Exploring minibinder mutations against an RpiR family regulator

The target is an RpiR family transcriptional regulator from Bacillaceae.

Target sequence: MNSLLTKIENQLNQLTEAERQIGKFIIENAKLVPNMTTKDLSEKTGVSEASVVRFCKSIGMKSFKSFKLELVKDLTLSETDITDFSILQKKDSPYDLFHKVTYVNKHAIESTLASLDKNELNKAVESIKGANKIIFFGVGGSATAAFDGHYKFTRLGFHSIMTHDFHYLITLIPYLSKGDIFVAISMSGKTKDVIELAQFAKKNGATLIAITNIDKSPLYKEADIRLCTPNVEQDFRIGTIASRMTQLNIIDTLYLSVFNSIGEKLVNRYHMAREEAVRLRR

Starting binder: MTEFEREFLERYKDVLSPRQQEIFLRFMRSGRNVLNSDDDDDDDDVPLILSSTLSELERKFSNSENEGEFYGMIRALRREFNVPDDDDDQ

Here is the predicted structure of the unmutated complex.
Amino acid sequence: MNSLLTKIENQLNQLTEAERQIGKFIIENAKLVPNMTTKDLSEKTGVSEASVVRFCKSIGMKSFKSFKLELVKDLTLSETDITDFSILQKKDSPYDLFHKVTYVNKHAIESTLASLDKNELNKAVESIKGANKIIFFGVGGSATAAFDGHYKFTRLGFHSIMTHDFHYLITLIPYLSKGDIFVAISMSGKTKDVIELAQFAKKNGATLIAITNIDKSPLYKEADIRLCTPNVEQDFRIGTIASRMTQLNIIDTLYLSVFNSIGEKLVNRYHMAREEAVRLRR
Amino acid sequence: MTEFEREFLERYKDVLSPRQQEIFLRFMRSGRNVLNSDDDDDDDDVPLILSSTLSELERKFSNSENEGEFYGMIRALRREFNVPDDDDDQ
């Protein structure tokens, strides 16, 4: 599902300056907009009422009224997805749970479109492309994304390090320098071991990339580059599953972005490894 | 709070969590505010957007333990917003 806010964000560069100002205001104030008139929005953004009408048509809506209803739809549907988590039932069959888990994962991934900053993503890709060493670290469920990143960037020929051993990482981090990257992965951004290693890595000159929720946690505040996951429901027994999917989605995006950027140089070596694996057929 | 909102919340308070009650209340109020707005546009898409929203809400709660209750909720909302039922002939 392509949310209206995502559509606006993706089209911002194609809009006139007046329309772009309207689009930015709506993205930042989405919950208020359904209660505003064309005049209210015109006054808040400093553009004409005619520009508001033109903006709506540029986004594919016949009027501001239909635009506001589509926004109400988007806000309502995104929030009800969250509330389904709180009703895990004893009577749920495995298939009922599969449906709920599928629904939750789709929502979490789609919500990451709103939490992930385009400029931060571009910075992360550029930093990784020039990296000497990359350390991935996360604990518990976030260790899955850490290992996946490590595996994928090793396949691209990067010097990648991942271990669960906190004390072993303490011995490695002093050897980091400018041009090295520490990728810290924490759903809450409050995981003590993650924060301590991230701070130590920064002190030794590494760039800190955080994959963490959009809340301004200690890890969020420490990061040089922030790849934010959405703030999911407070009482997340099922929600921790979905948070992991958002982390993996970000890792995949980083991997494909770097592969696409330098792919010609790596293609021959990637093929060499695949050909040997096929030859060995183990 | 309108009389419809009060009756809706009272009828479904044991089916909806407090957070769900807040979300549906906001939907009802925002939808009403938009429909009653001073904007003069006679937009043919307005009933279609509302119908689509309610159909998607109904779909989200399919296979839930409270499927019958959610279906009733959606029908009540269709009536309140004077929105035709997309799938009456299903």

Every structure here, and every verdict on whether binding rises, falls or holds, is computed rather than measured.

1. What does D39→S + V46→I + L50→F + F61→M do to the starting binder? Result: the modelled interaction gets much weaker, and the start remains the incumbent. In the binder, loop residue D39 hydrogen-bonds to target T38 and pairs with the charge of K68, while V46 and L50 in helix 3 lie against target L69. Binder F61 has no steady contact. The candidate cannot be placed reliably, so the lost charge and the larger side chains are only suspects.

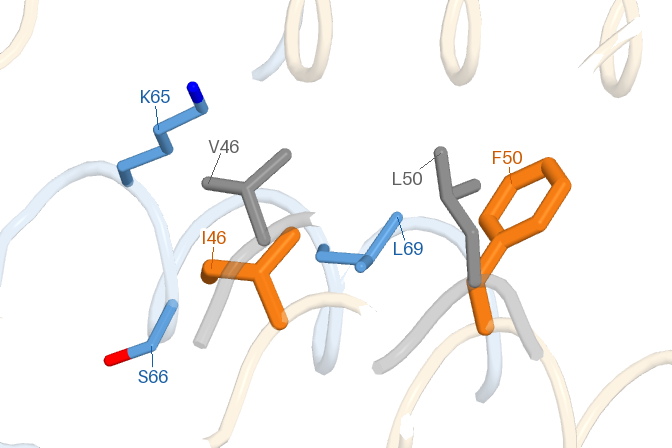
V46→I and L50→F near target K65, S66 and L69, with old side chains in gray, new ones in orange and target residues in blue. These views use one predicted model apiece and draw its polar contacts as dashes; a bond that most other predictions lack is treated as absent in the text.

2. How does K60→R, in helix 3, fare on its own? Result: the modelled interaction gets stronger, and this candidate becomes the incumbent. The lysine rests on target L77 and forms a salt bridge with D81. In a shifted pose, the arginine keeps the L77 contact and hydrogen-bonds to the L77 backbone and to T80. Its broad guanidinium group can reach several acceptors at once, which probably suits this site.

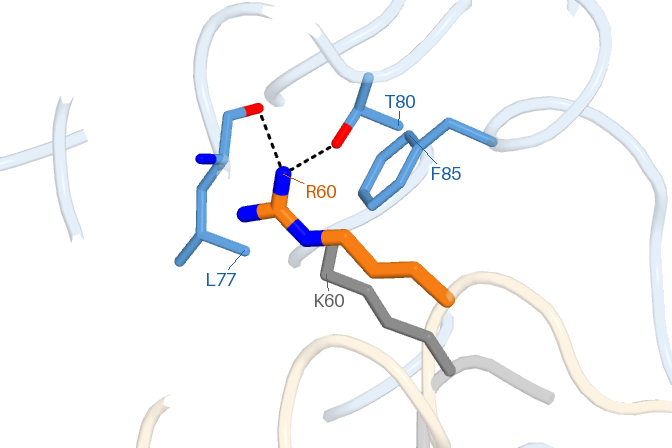
K60→R with target L77, T80 and F85.

3. What follows from F27→I + S30→Y + L35→A + D39→W? Result: a much weaker modelled interaction, with no dependable pose, so the incumbent stays. In helix 2, binder F27 covers target V72 and T76, S30 also meets V72, and L35 only grazes the surface. Tryptophan cannot reproduce the salt bridge from binder D39 to target K68, but any of these mutations could be responsible.

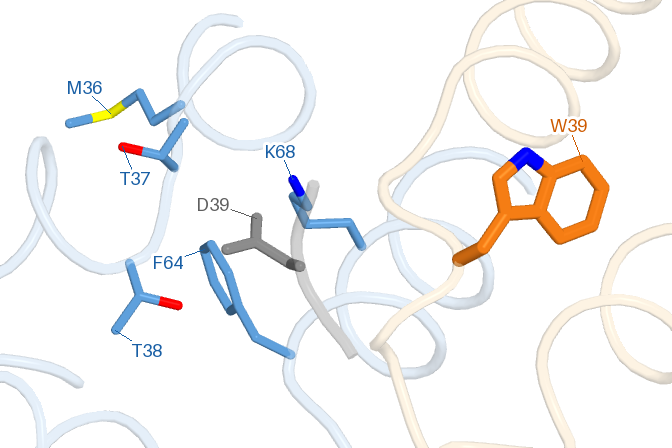
D39→W on the earlier pose, with target T37, T38 and K68.

4. Where does F27→L + D43→H + L50→Y + R60→P lead? Result: the modelled interaction weakens sharply, and the candidate is dropped. Its placement is too uncertain to read new contacts. The mutations alter nonpolar contacts with target V72 and L69 and replace binder D43, the loop residue that hydrogen-bonds to target S63 and S66. Proline also lacks the arginine's hydrogen-bond donors and may distort helix 3.

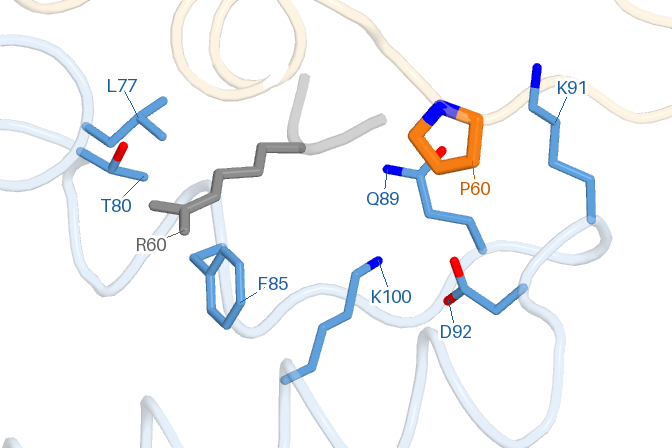
R60→P on the earlier pose, with target L77, T80 and F85.

5. What happens in helix 3 with L57→I + R59→Y? Result: the modelled interaction gets weaker, and the incumbent holds. Binder L57 spans target T76 and L77, whereas isoleucine, branching closer to the backbone, reaches only T76. Binder R59 gives up a salt bridge with target D96, and the tyrosine merely brushes H99. Either loss could account for the decline.

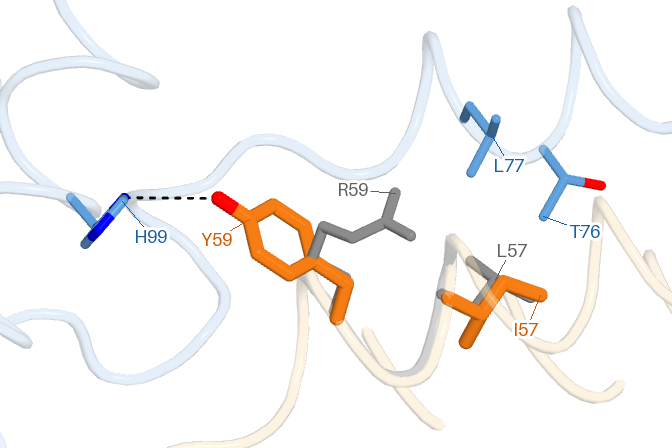
L57→I and R59→Y with target T76, L77 and H99.

6. How does the binder respond to D40→E + D43→L + I49→N + E67→Q? Result: the modelled interaction is far weaker, and nothing carries forward. In the incumbent, D40 touches target S63, D43 hydrogen-bonds to S63 and S66, and I49 lies against S66 and L69. Binder E67 in helix 4 hardly reaches the target. Leucine cannot make the aspartate's hydrogen bonds, and asparagine is a polar partner for target L69. Both are plausible costs, though no trustworthy pose emerges to confirm them.

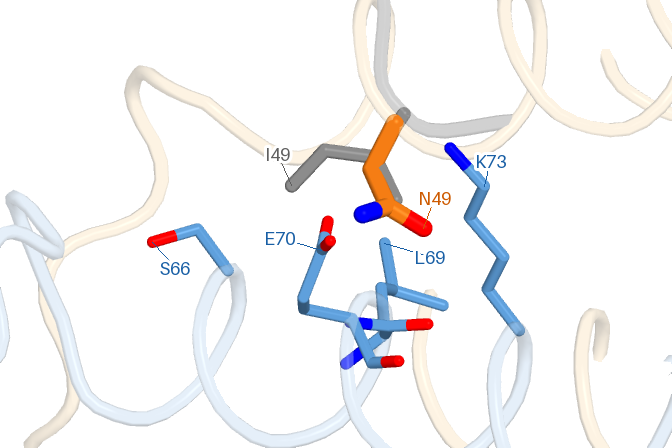
I49→N on the earlier pose, with target S66, L69, E70 and K73.

7. What is the effect of Q20→M + D45→L + I49→V + L57→R? Result: a large weakening of the modelled interaction leaves the incumbent in place. Binder Q20 has no lasting contact, but D45 forms a salt bridge with target K62, and I49 and L57 cover target L69 and L77, respectively. The candidate removes that acid, shortens one nonpolar side chain and puts a charge on the other. Any of these might hurt, and the model finds no convincing arrangement.

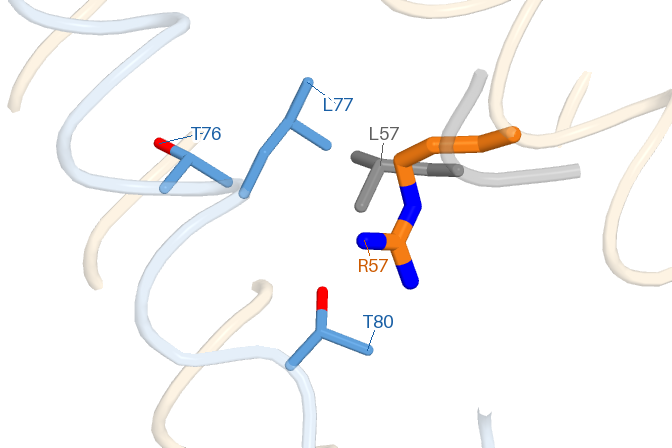
L57→R on the earlier pose, with target T76, L77 and T80.

8. What comes of V46→D + R60→K + N63→S + E67→G? Result: the modelled interaction gets much weaker, and the candidate is set aside. Binder D46 stays beside target K65 and L69 and gains a hydrogen bond to S66, but it brings a charge to a spot that valine filled with hydrocarbon. Binder K60 still touches target L77 without the arginine's hydrogen bonds. Binder N63 loses its hold on target Q89 on becoming serine, and G67 makes no steady contact.

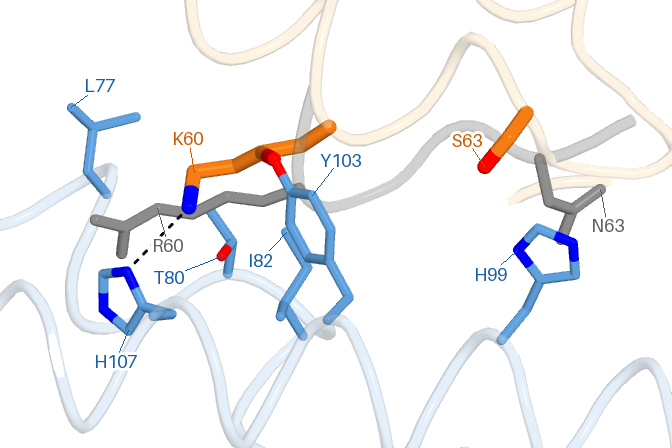
R60→K and N63→S with target L77, T80, H99 and Y103.

9. And what of V46→D + R60→K alone? Result: here too the modelled interaction is far weaker, so the incumbent stands. The other two mutations of candidate 8 are therefore not needed for a large loss. The pose shifts, and binder K60 pairs with target D81 but makes no hydrogen bond to L77 or T80. Reversing the gain of candidate 2 probably explains part of the drop. Binder D46 again hydrogen-bonds to target S66, yet its charge beside L69 may cost more than that bond returns.

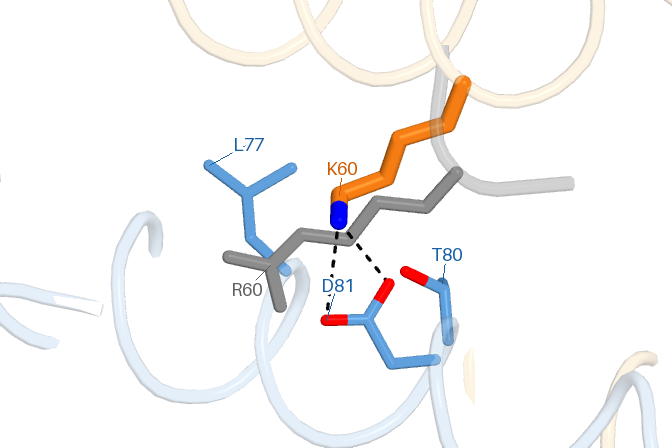
R60→K with target L77, T80 and D81.

10. What does D43→N + S62→H bring? Result: the modelled interaction falls off steeply, and neither mutation is kept. Binder N43 preserves the hydrogen bonds to target S63 and S66 but no longer lies against K62. Binder S62, in helix 3, has a backbone hydrogen bond to target Q89, whereas the histidine only skims D96 and K100. The pose also moves, and binder D41 loses a salt bridge with target K65. Negative charge may matter in this loop, although the histidine could equally be the cause.

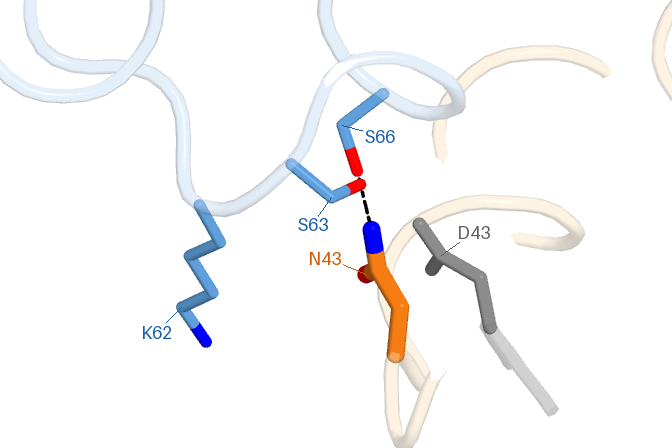
D43→N with target K62, S63 and S66.

11. How does R19→H + N33→A + D38→P + D40→P turn out? Result: the modelled interaction strengthens, making this the new incumbent. In helix 2, binder residue 19 trades a hydrogen bond to the target E79 backbone for contact with T83, and A33 gives up the asparagine's hydrogen bond to target N35. In the loop, P38 gains contact with target T37, while P40 loses the aspartate's contact with S63. Between them, binder D39 settles against target T37 and T38 and adds a hydrogen bond to the T38 backbone. The prolines may stiffen the loop in a useful shape, but no mutation can be credited separately.

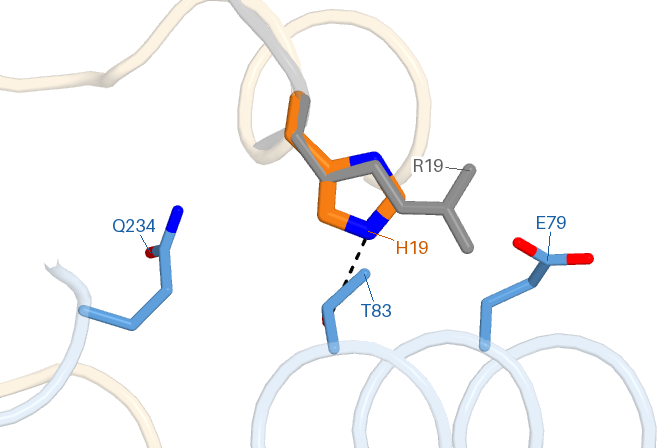
R19→H with target E79, T83 and Q234.

12. What do we get from R26→N + G31→V in helix 2? Result: a stronger modelled interaction, and the candidate takes over as incumbent. Binder R26 has a salt bridge with target E79, whereas the asparagine has no steady partner. Binder V31, like the glycine before it, only grazes target L69 and V72, and binder L50 loses contact with L69. The contacts do not explain the gain. Replacing a flexible glycine might steady the helix, but that is conjecture.

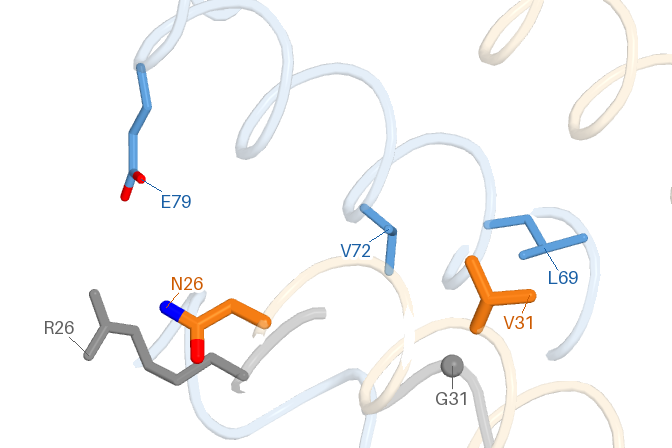
G31→V and R26→N with target L69, V72 and E79.

13. What changes with H19→E + I23→R + P38→A + E56→D? Result: the modelled interaction weakens, so the incumbent is retained. Binder H19, which by now touches target T83 and hydrogen-bonds to H107, becomes an acid close to the like charge of target D84. Binder R23 exchanges the isoleucine's contacts with target E79 and T80 for a hydrogen bond to the T76 backbone and a salt bridge with D81. Binder A38 largely lets go of target T37, while D56 gains a salt bridge with K73. Repulsion and lost packing plausibly outweigh the new charge pairs.

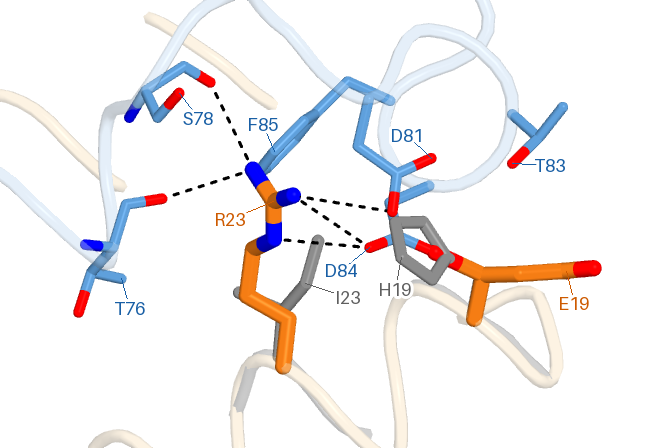
I23→R and H19→E with target T76, D81, T83 and D84.

14. What does I49→F do in helix 3? Result: the modelled interaction gets weaker, and isoleucine stays. The phenylalanine keeps the contacts with target S66 and L69 and extends to target M61, but nearby binder V46 loses touch with S66. The ring may be too bulky to fit without disturbing its neighbours. The asparagine and valine tried here earlier also belong to weaker candidates, though they come with other mutations.

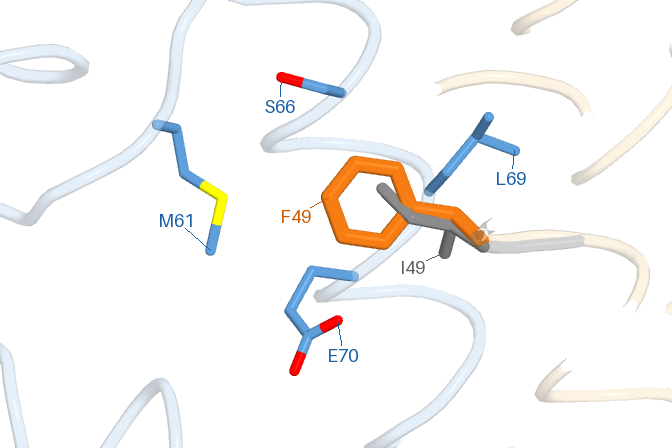
I49→F with target M61, S66, L69 and E70.

15. What difference does D44→E make in the loop? Result: the modelled interaction is essentially unchanged, and the incumbent keeps its place. The aspartate has no steady contact, whereas the longer glutamate forms a salt bridge with target K62. Meanwhile binder D43 loses contact with that lysine. Since binder D45 already pairs with it, another acid may have little to add.

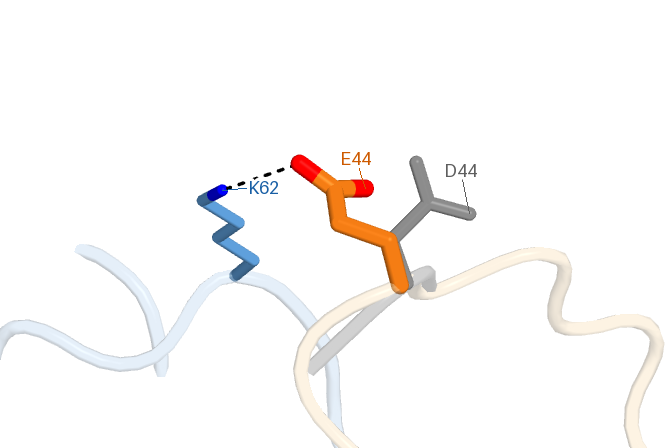
D44→E with target K62.

16. How does D43→E + T53→W compare with the incumbent? Result: the modelled interaction is much weaker, and the mutations are discarded. Binder E43 keeps the negative charge but loses the aspartate's contacts with target K62, S63 and S66. In helix 3, binder T53 touches target K73, and the tryptophan spreads onto T76 and L77 as well. The pose shifts, separating binder I23 from target T80, F27 from V72 and D45 from K62. The longer acid may fit poorly, or the large ring may push the helices out of position.

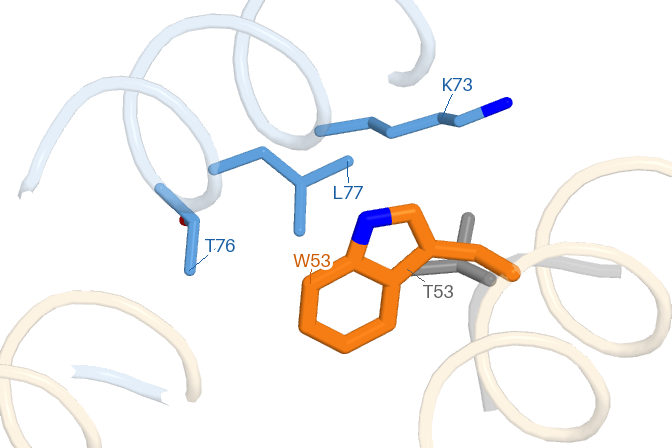
T53→W with target K73, T76 and L77.

The best design overall is candidate 12, which carries R19→H + R26→N + G31→V + N33→A + D38→P + D40→P + K60→R. Its modelled interaction is much stronger than that of the starting binder, and its interface is predicted with confidence.

Final binder: MTEFEREFLERYKDVLSPHQQEIFLNFMRSVRAVLNSPDPDDDDDVPLILSSTLSELERRFSNSENEGEFYGMIRALRREFNVPDDDDDQ

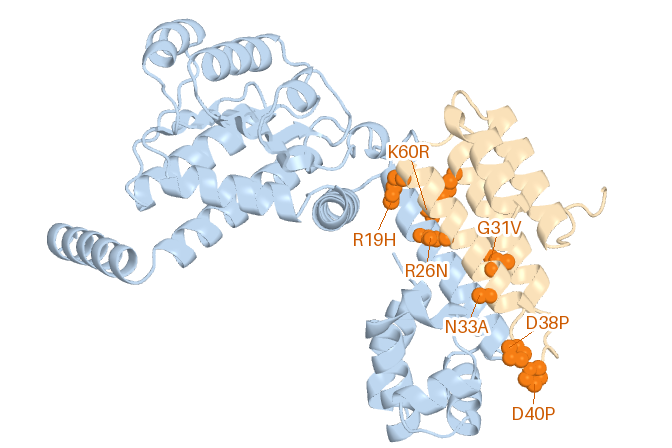
The whole final complex, with the target in pale blue, the binder in pale orange and side chains that differ from the start as orange spheres.

Against this target, the predictions favor a nonpolar core flanked by well-placed polar groups. Binder I23, F27 and V34 in helix 2, with V46, I49 and L57 in helix 3, cover the target surface around L69, V72, T76, L77 and T80. Moderately sized aliphatic side chains appear to suit the helix 3 positions. At one edge, arginine is favored over lysine at binder position 60, where it hydrogen-bonds to target L77 and T80 and, in the final model, pairs with D81. Binder H19 sits against target T83 and H107.

At the other edge, the predictions favor keeping binder D39 for target T38 and K68, D43 for S63 and S66, and D45 for K62, with prolines flanking D39. These preferences come from grouped mutations and are less certain than the one for arginine. The predictions discourage an aromatic ring at binder position 49 and, more tentatively, charge at 46, great bulk at 53, an acid at 19 or any replacement of D43. An extra salt bridge or a wider contact does not by itself improve predicted binding, especially when existing contacts are displaced to make room.